# Substitutions in a minibinder against NirD

The target is the nitrite reductase small subunit NirD, from Bacillaceae.

Target sequence: MKQTIDSQLTKLSSLEELPVQVGKNIVVGDHDLAVFRLQNGQVKAVENKCPHKQGPLAEGMISGEYVFCPLHDWKIDLTTGDVQKPDDGCVRAYPVKVIDGEVYIEL

Starting binder sequence: GVSVEELAEEIVRRGIRTARALYRVIRNWLIENGIVSEEDWERHPRMRRDFLEEVERERDDERILRLLVLYLRWFVRRYRRRNQ

Here is the predicted structure of the unmutated complex.
């Protein structure tokens, strides 16, 4: 059997509950997440609060594998959590796994 | 008025592809429909540049239409005024 789930996996939602190219704010325990289902089929999850002024990243505009914070257009890499130049900073990025149509993160 | 989808279809049908022309058409529609103020529109120079450059690079009308609808809908979700 090869369906061992990592011991740190936490279910966020089903895949079909995530609208494509629209971020969703999901709170799990103490984690305030911005979750993104991208046009290319990938799912990304980062901290919801932009490091600049706490802008809600789930409300940002998705561009490729990045999101623009809705307050001041800081561009964040959804894979690494890194803020793109000319700005500086980062947010935590959470590895995402999609298993049988269910979305999990590693905390 | 004209829906997001109808505007996007008109932009594609008319062959409006340059950043300058897209900027004007989209901005005017958003403001005329009370979706954004001039100030709201001006707060997003980086995402606007990113979007306009992406549309200029794209050659497939279906992909351009999808990009336009996503961008316009983002403004509607973010800014739609309650009394419009």
């Amino acid at each position: 059997m090869k369906q061992t789930i990592d011991s740190q996996l936490t279910k966020l939602s089903s895949l079909e509950e995530l609208p494509v190219q629209v971020g969703k704010n999901i709170v799990v325990g103490d984690h305030d997440l911005a979750v993104f289902r991208l046009q290319n089929g990938q799912v990304k999850a980062v901290e919801n609060k932009c490091p600049h002024k706490q802008g809600p990243l789930a409300e940002g505009m998705i561009s490729g594998e990045y999101v623009f914070c809705p307050l001041h257009d800081w561009k964040i890499d959804l894979t690494t959590g890194d803020v793109q130049k000319p700005d500086d900073g980062c947010v935590r990025a959470y590895p995402v796994k999609v298993i049988d149509g269910e979305v999990y993160i590693e905390l | 008025g004209v829906s997001v989808e109808e505007l996007a279809e008109e932009i594609v049908r008319r062959g409006i592809r340059t950043a300058r022309a897209l900027y004007r058409v989209i901005r005017n529609w958003l403001i005329e429909n009370g979706i954004v103020s001039e100030e709201d529109w001006e707060r997003h120079p980086r995402m606007r540049r990113d979007f306009l450059e992406e549309v200029e690079r794209e050659r497939d009308d279906e992909r351009i239409l999808r990009l336009l609808v996503l961008y316009l809908r983002w403004f509607v979700r973010r800014y739609r005024r309650r009394n419009q």

All structures and binding effects here are computed rather than measured, so they may be mistaken.

## Design 1: Arg63→Glu + Leu70→Val

What happens when the binder's helix 5 has one charge reversed and a leucine shortened?

Prediction: The pair is computed to be unfavorable, so the starting design remains the running best. Binder Leu70 rests against target Gln21, whereas valine only grazes target Gln21 and Ile62. Binder position 63 has no lasting contact in either form, and the two effects cannot be separated.

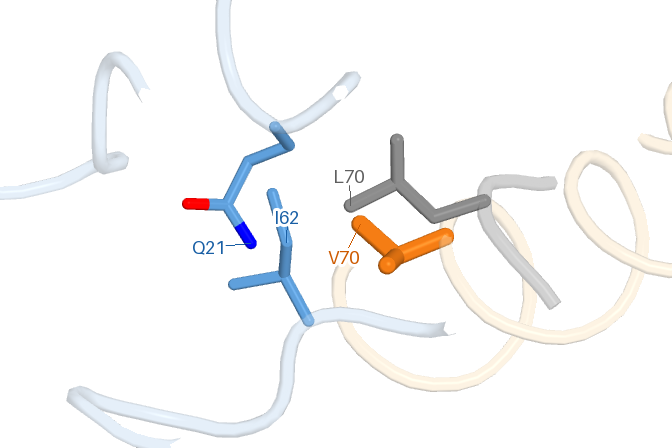
Leu70→Val near target Gln21 and Ile62, with the old side chain gray, the new one orange and target residues blue. Here and below, any dashes link polar atoms that lie close in one sampled model; the text counts only contacts that most of the models share.

## Design 2: Arg46→Gln + Tyr71→Asn

How do neutral amides fare in helices 4 and 5?

Prediction: They are computed to be strongly unfavorable. In the running best, binder Arg46 lies against target Phe68, Asp73 and Pro86 and forms a salt bridge with Asp87, while binder Tyr71 covers target Met61. The variant cannot be placed reliably. Losing the ring over methionine may matter, but that change is not tested alone.

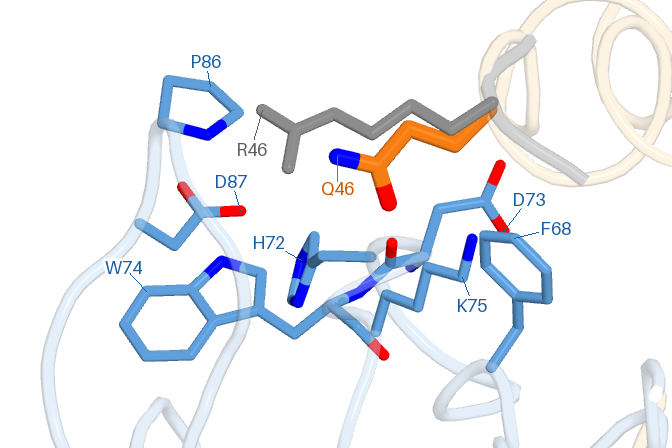
Arg46→Gln laid onto the earlier pose, near target Phe68, Asp73, Pro86 and Asp87.

## Design 3: Pro45→Gly + Phe51→Val

What do two smaller residues do in helix 4?

Prediction: This design is computed to be favorable and becomes the running best, carrying both substitutions forward. Glycine, like proline, only brushes target Asp73. Binder Phe51 has no stable contact, while valine just reaches target Met61, and binder His44 now settles against target Asp73. These small changes explain little, though the helix may seat more easily.

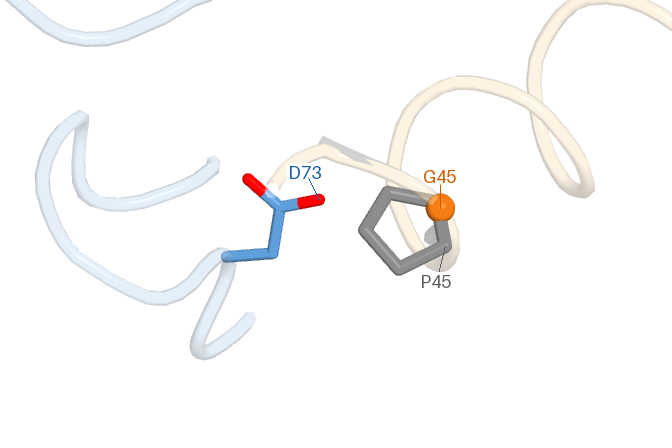
Pro45→Gly beside target Asp73.

## Design 4: Arg46→His + Asp50→Phe

Can rings replace two charged side chains in helix 4?

Prediction: The exchange is computed to be highly unfavorable. It removes the groups behind two salt bridges, binder Arg46 to target Asp87 and binder Asp50 to target Lys75. The aspartate also hydrogen-bonds to target Ser63, which a phenyl ring cannot do. Crowding is plausible, but no dependable complex emerges to show it.

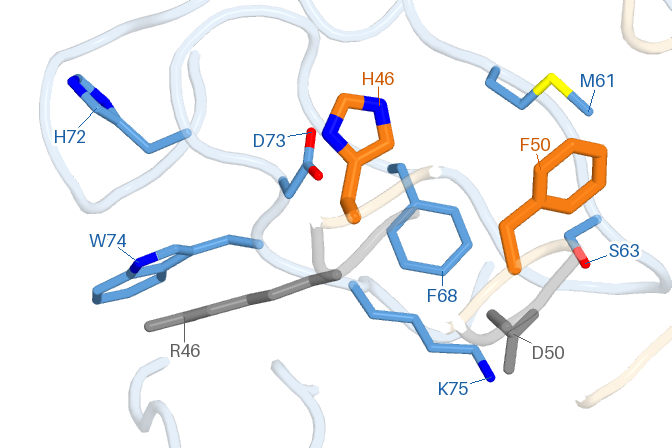
Arg46→His + Asp50→Phe overlaid on the earlier pose, with target Ser63, Phe68, Asp73 and Lys75.

## Design 5: Arg43→Lys + Met47→Ala

What follows from a conservative swap in helix 3 and a truncation in helix 4?

Prediction: The result is computed to be markedly unfavorable. Binder position 43 hardly meets the target either way. Alanine keeps Met47's contacts with target Met61 and Phe68 and its backbone hydrogen bond to target Asp73, but no longer packs against that aspartate.

Binder Val51 and Phe75 gain contact with target Met61, while hydrogen bonds vanish from binder His44 to target Asp73 and from binder Asp50 to target Ser63. Methionine's bulk may help hold the helix in position.

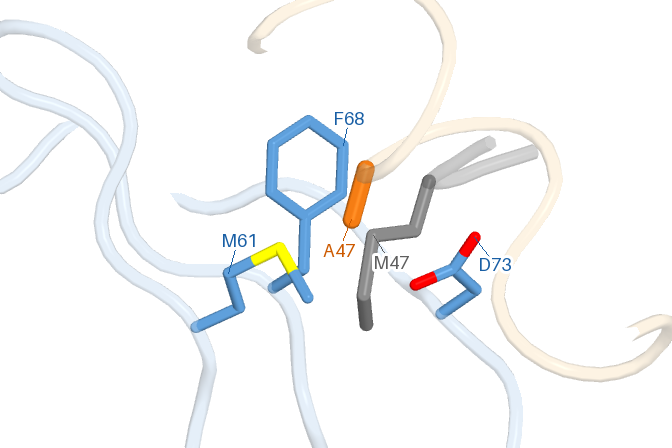
Met47→Ala among target Met61, Phe68 and Asp73.

## Design 6: Arg46→Asp + Arg77→Met

What if one arginine turns acidic and another nonpolar?

Prediction: Together they are computed to be very unfavorable, leaving the binding arrangement uncertain. Aspartate at binder position 46 would bring negative charge toward target Asp73 and Asp87, so repulsion is a reasonable guess. Replacing binder Arg77, which leans on target Val22 from helix 5, could also contribute.

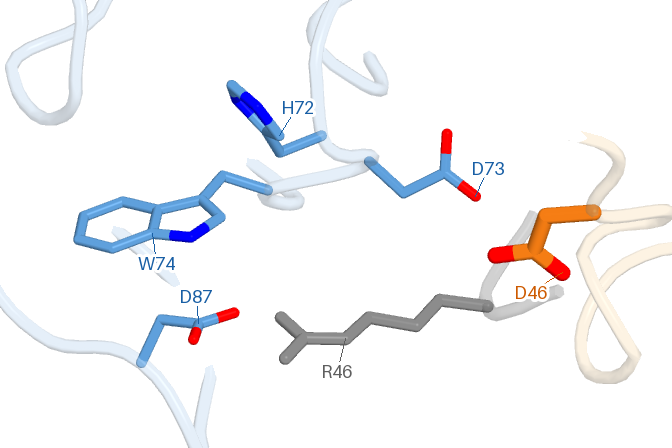
Arg46→Asp placed on the earlier pose, near target Asp73 and Asp87.

## Design 7: Trp74→Leu + Arg77→Asn

How does helix 5 respond when two large side chains shrink?

Prediction: The change is computed to be strongly unfavorable. Binder Trp74 lies across target Gly60, Met61 and Pro70 and hydrogen-bonds to the backbone of Glu59 and Gly60. Leucine lacks both the broad ring and its NH donor, and asparagine may not reach target Val22 as binder Arg77 does. Without a trustworthy pose, both explanations remain inferences.

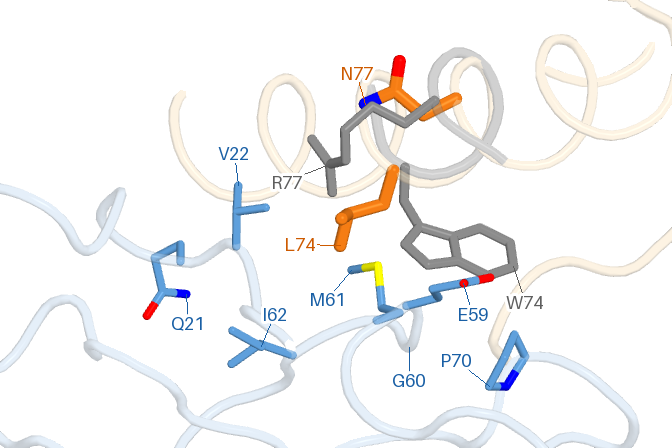
Trp74→Leu + Arg77→Asn on the earlier pose, with target Val22, Glu59, Gly60, Met61 and Pro70.

## Design 8: Arg46→Leu + Glu54→Trp

Does a more hydrophobic helix 4 suit the target?

Prediction: This version is computed to be highly unfavorable, and its placement is unresolved. Leucine cannot reproduce the salt bridge from binder Arg46 to target Asp87. Binder Glu54 only skims target Ser63, and tryptophan may be too bulky beside that small polar residue.

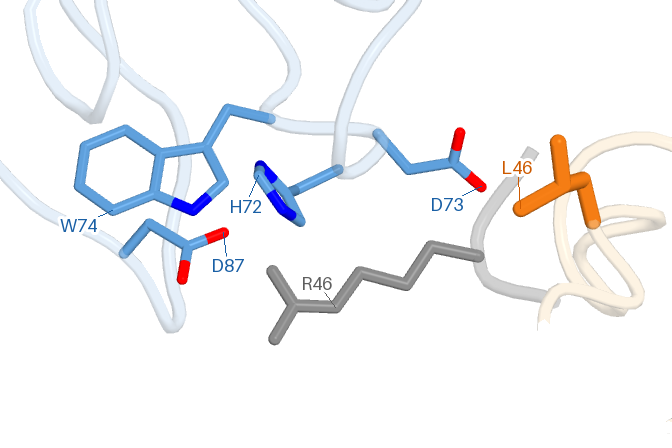
Arg46→Leu superimposed on the earlier pose, near target Asp73 and Asp87.

## Design 9: Asp50→Ser + Leu70→Val

What comes of trimming one side chain each in helices 4 and 5?

Prediction: The combination is computed to be favorable, and both substitutions join the running best. Binder Ser50 gives up the salt bridge to target Lys75, but keeps the contact with Phe68 and the hydrogen bond to Ser63, adding a backbone bond to that serine. Binder Val70 meets target Gln21, Val22 and Met61, where leucine meets only Gln21.

Binder Arg46, Val51 and Glu54 gain contacts with target Phe68, Met61 and Ser63, respectively, while binder His44 and Met47 lose contacts with target Asp73. Smaller side chains may let the helices settle closer. Valine also appears in design 1, so its value may depend on the surrounding sequence.

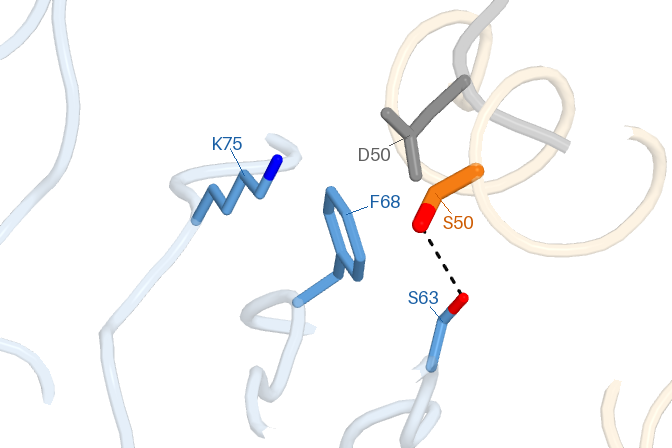
Asp50→Ser with target Ser63, Phe68 and Lys75.

## Design 10: Arg46→Gln + Arg66→Phe

What happens when an amide and an aromatic ring replace two arginines?

Prediction: The effect is computed to be roughly neutral, and neither substitution is kept. Binder Gln46 loses the salt bridge to target Asp87, yet still meets Phe68 and Asp73 and adds a hydrogen bond to the latter's backbone. The bridge therefore seems dispensable here.

In helix 5, binder Phe66 stays against target Val20 and trades a hydrogen bond to Gln39 for packing with Gln21 and Gln39. Contacts lost at binder Glu54, Arg63 and Val70 may offset any gain.

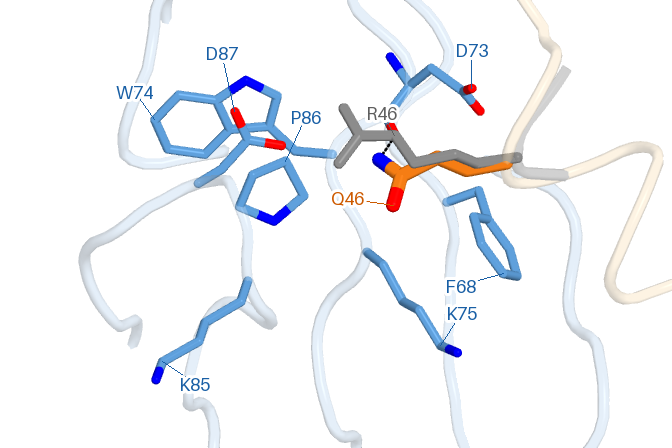
Arg46→Gln beside target Phe68, Asp73 and Asp87.

## Design 11: Arg46→Tyr + Glu54→Met

Can helix 4 exchange two charges for large uncharged side chains?

Prediction: Doing so is computed to be very unfavorable, with no convincing docked structure. Binder Glu54 now hydrogen-bonds to target Ser63 and the backbone of Gly64, a role methionine is poorly equipped for. Tyrosine may also fit less readily than flexible arginine beside target Phe68 and Asp73.

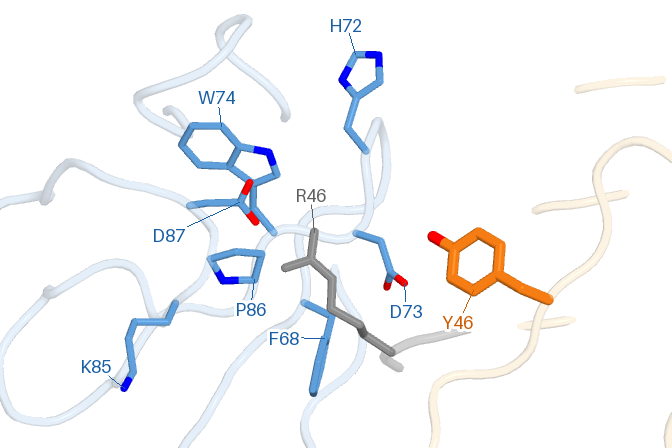
Arg46→Tyr laid over the earlier pose, near target Phe68, Asp73 and Asp87.

## Design 12: Leu7→Met + Arg63→Glu

How does a mild change in helix 1 combine with a charge reversal in helix 5?

Prediction: The pairing is computed to be strongly unfavorable. Binder Leu7 makes no sustained target contact, whereas binder Arg63 now rests on target Gln39. That makes the reversal the likelier cause, although the variant's own contacts cannot be established.

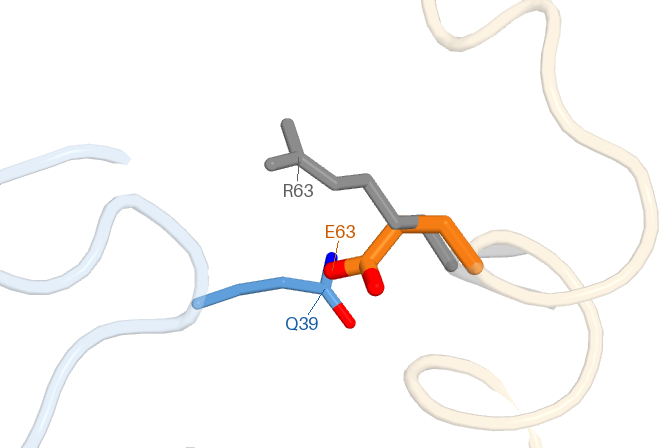
Arg63→Glu on the earlier pose, beside target Gln39.

## Design 13: Trp41→Phe + Arg63→Glu

What if the same reversal accompanies a smaller ring in helix 3?

Prediction: This too is computed to be highly unfavorable, and no clear binding mode appears. Binder Trp41 has no consistent target contact, though it could support the fold. Suspicion again falls on disturbing binder Arg63 at target Gln39.

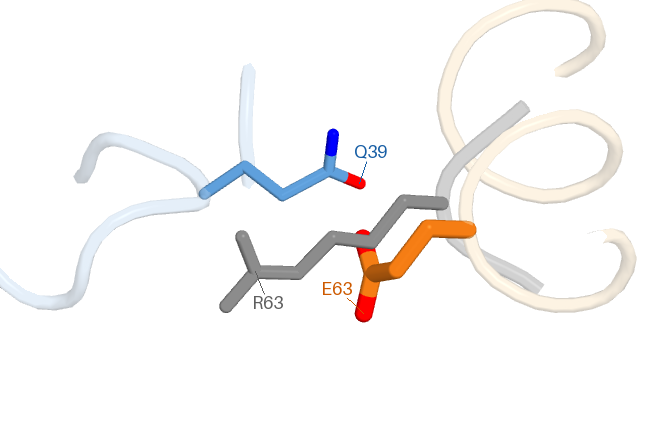
Arg63→Glu from this variant, overlaid on the earlier pose near target Gln39.

## Design 14: Arg63→Glu + Arg66→Gln

How does the binder fare with two nearby helix 5 arginines replaced?

Prediction: The design is computed to be markedly unfavorable. Both arginines engage target Gln39 in the running best, and binder Arg66 also touches target Val20. The variant's position is uncertain, but shorter side chains may fail to reach these loops.

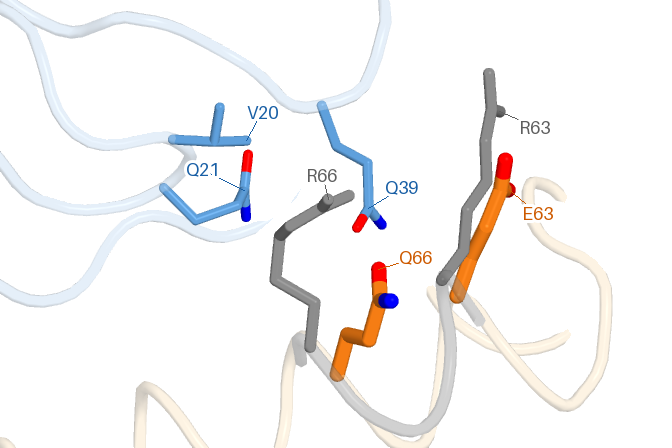
Arg63→Glu + Arg66→Gln on the earlier pose, with target Val20, Gln21 and Gln39.

## Design 15: Val70→Leu + Arg78→Leu

What do two leucines bring to helix 5?

Prediction: They are computed to be unfavorable. Binder Leu70 keeps target Gln21 but loses Val22 and Met61. Binder Leu78 still touches target Pro70, without arginine's hydrogen bond to its backbone. Binder Ser50, Glu54 and Arg66 also lose contacts while Arg46 and Trp74 gain some, suggesting a shifted fit.

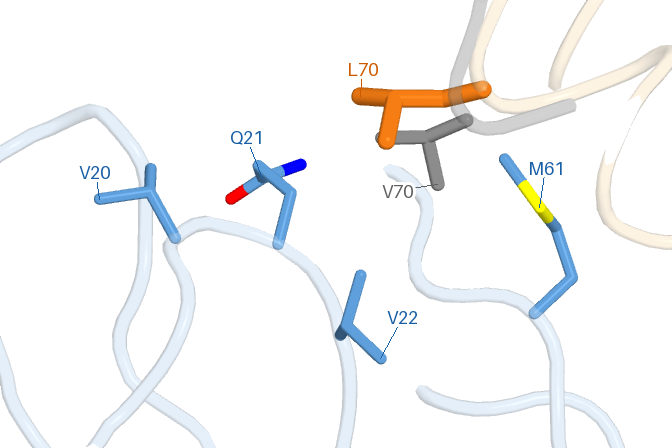
Val70→Leu among target Val20, Gln21, Val22 and Met61.

## Design 16: His44→Asn + Glu54→Met

What results from changing a loop histidine along with a helix 4 glutamate?

Prediction: The outcome is computed to be strongly unfavorable, and the complex is poorly defined. Binder His44 only brushes target Pro70 and Asp73. As in design 11, losing binder Glu54's hydrogen bonds to target Ser63 and Gly64 is a plausible cause.

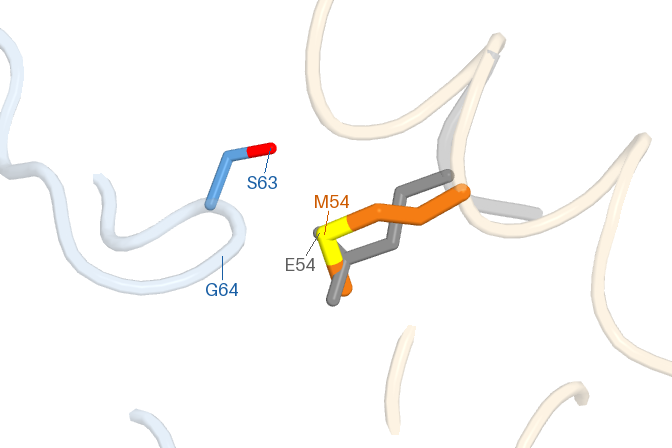
Glu54→Met placed on the earlier pose, near target Ser63 and Gly64.

## The overall best: Pro45→Gly + Asp50→Ser + Phe51→Val + Leu70→Val

Design 9 is the overall best. It is computed to be far more favorable than the start, with a confidently predicted interface.

Final binder sequence: GVSVEELAEEIVRRGIRTARALYRVIRNWLIENGIVSEEDWERHGRMRRSVLEEVERERDDERILRLLVVYLRWFVRRYRRRNQ

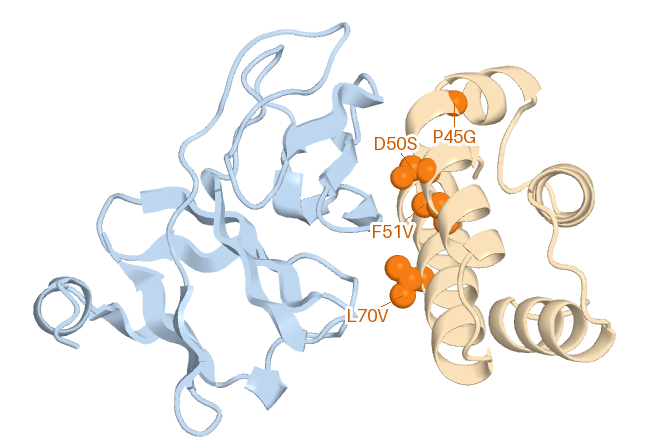
The whole final complex, with the target pale blue, the binder pale orange and side chains that differ from the start as orange spheres.

## What NirD wants from a binder

The predictions favor nonpolar cover over target Met61, supplied by binder Met47, Val51, Val70, Tyr71 and Trp74 on helices 4 and 5. The preferred mix keeps large side chains at binder positions 47, 71 and 74, with small ones at 45, 50, 51 and 70.

Polar contacts surround this patch. Binder Ser50 and Glu54 hydrogen-bond to target Ser63, the backbone of binder residues 45 to 47 engages target Asp73, and binder Trp74 and Arg78 bond to the target's backbone. Binder position 46 appears to suit a flexible polar residue, arginine or in one setting glutamine, and Arg63 is favored beside target Gln39.

The predictions argue against acidic, aromatic or leucine replacements at binder position 46, hydrophobic ones at 50 and 54, glutamate at 63, and shrinking 47, 71 or 74. Because every substitution comes paired with another, each of these preferences remains an inference.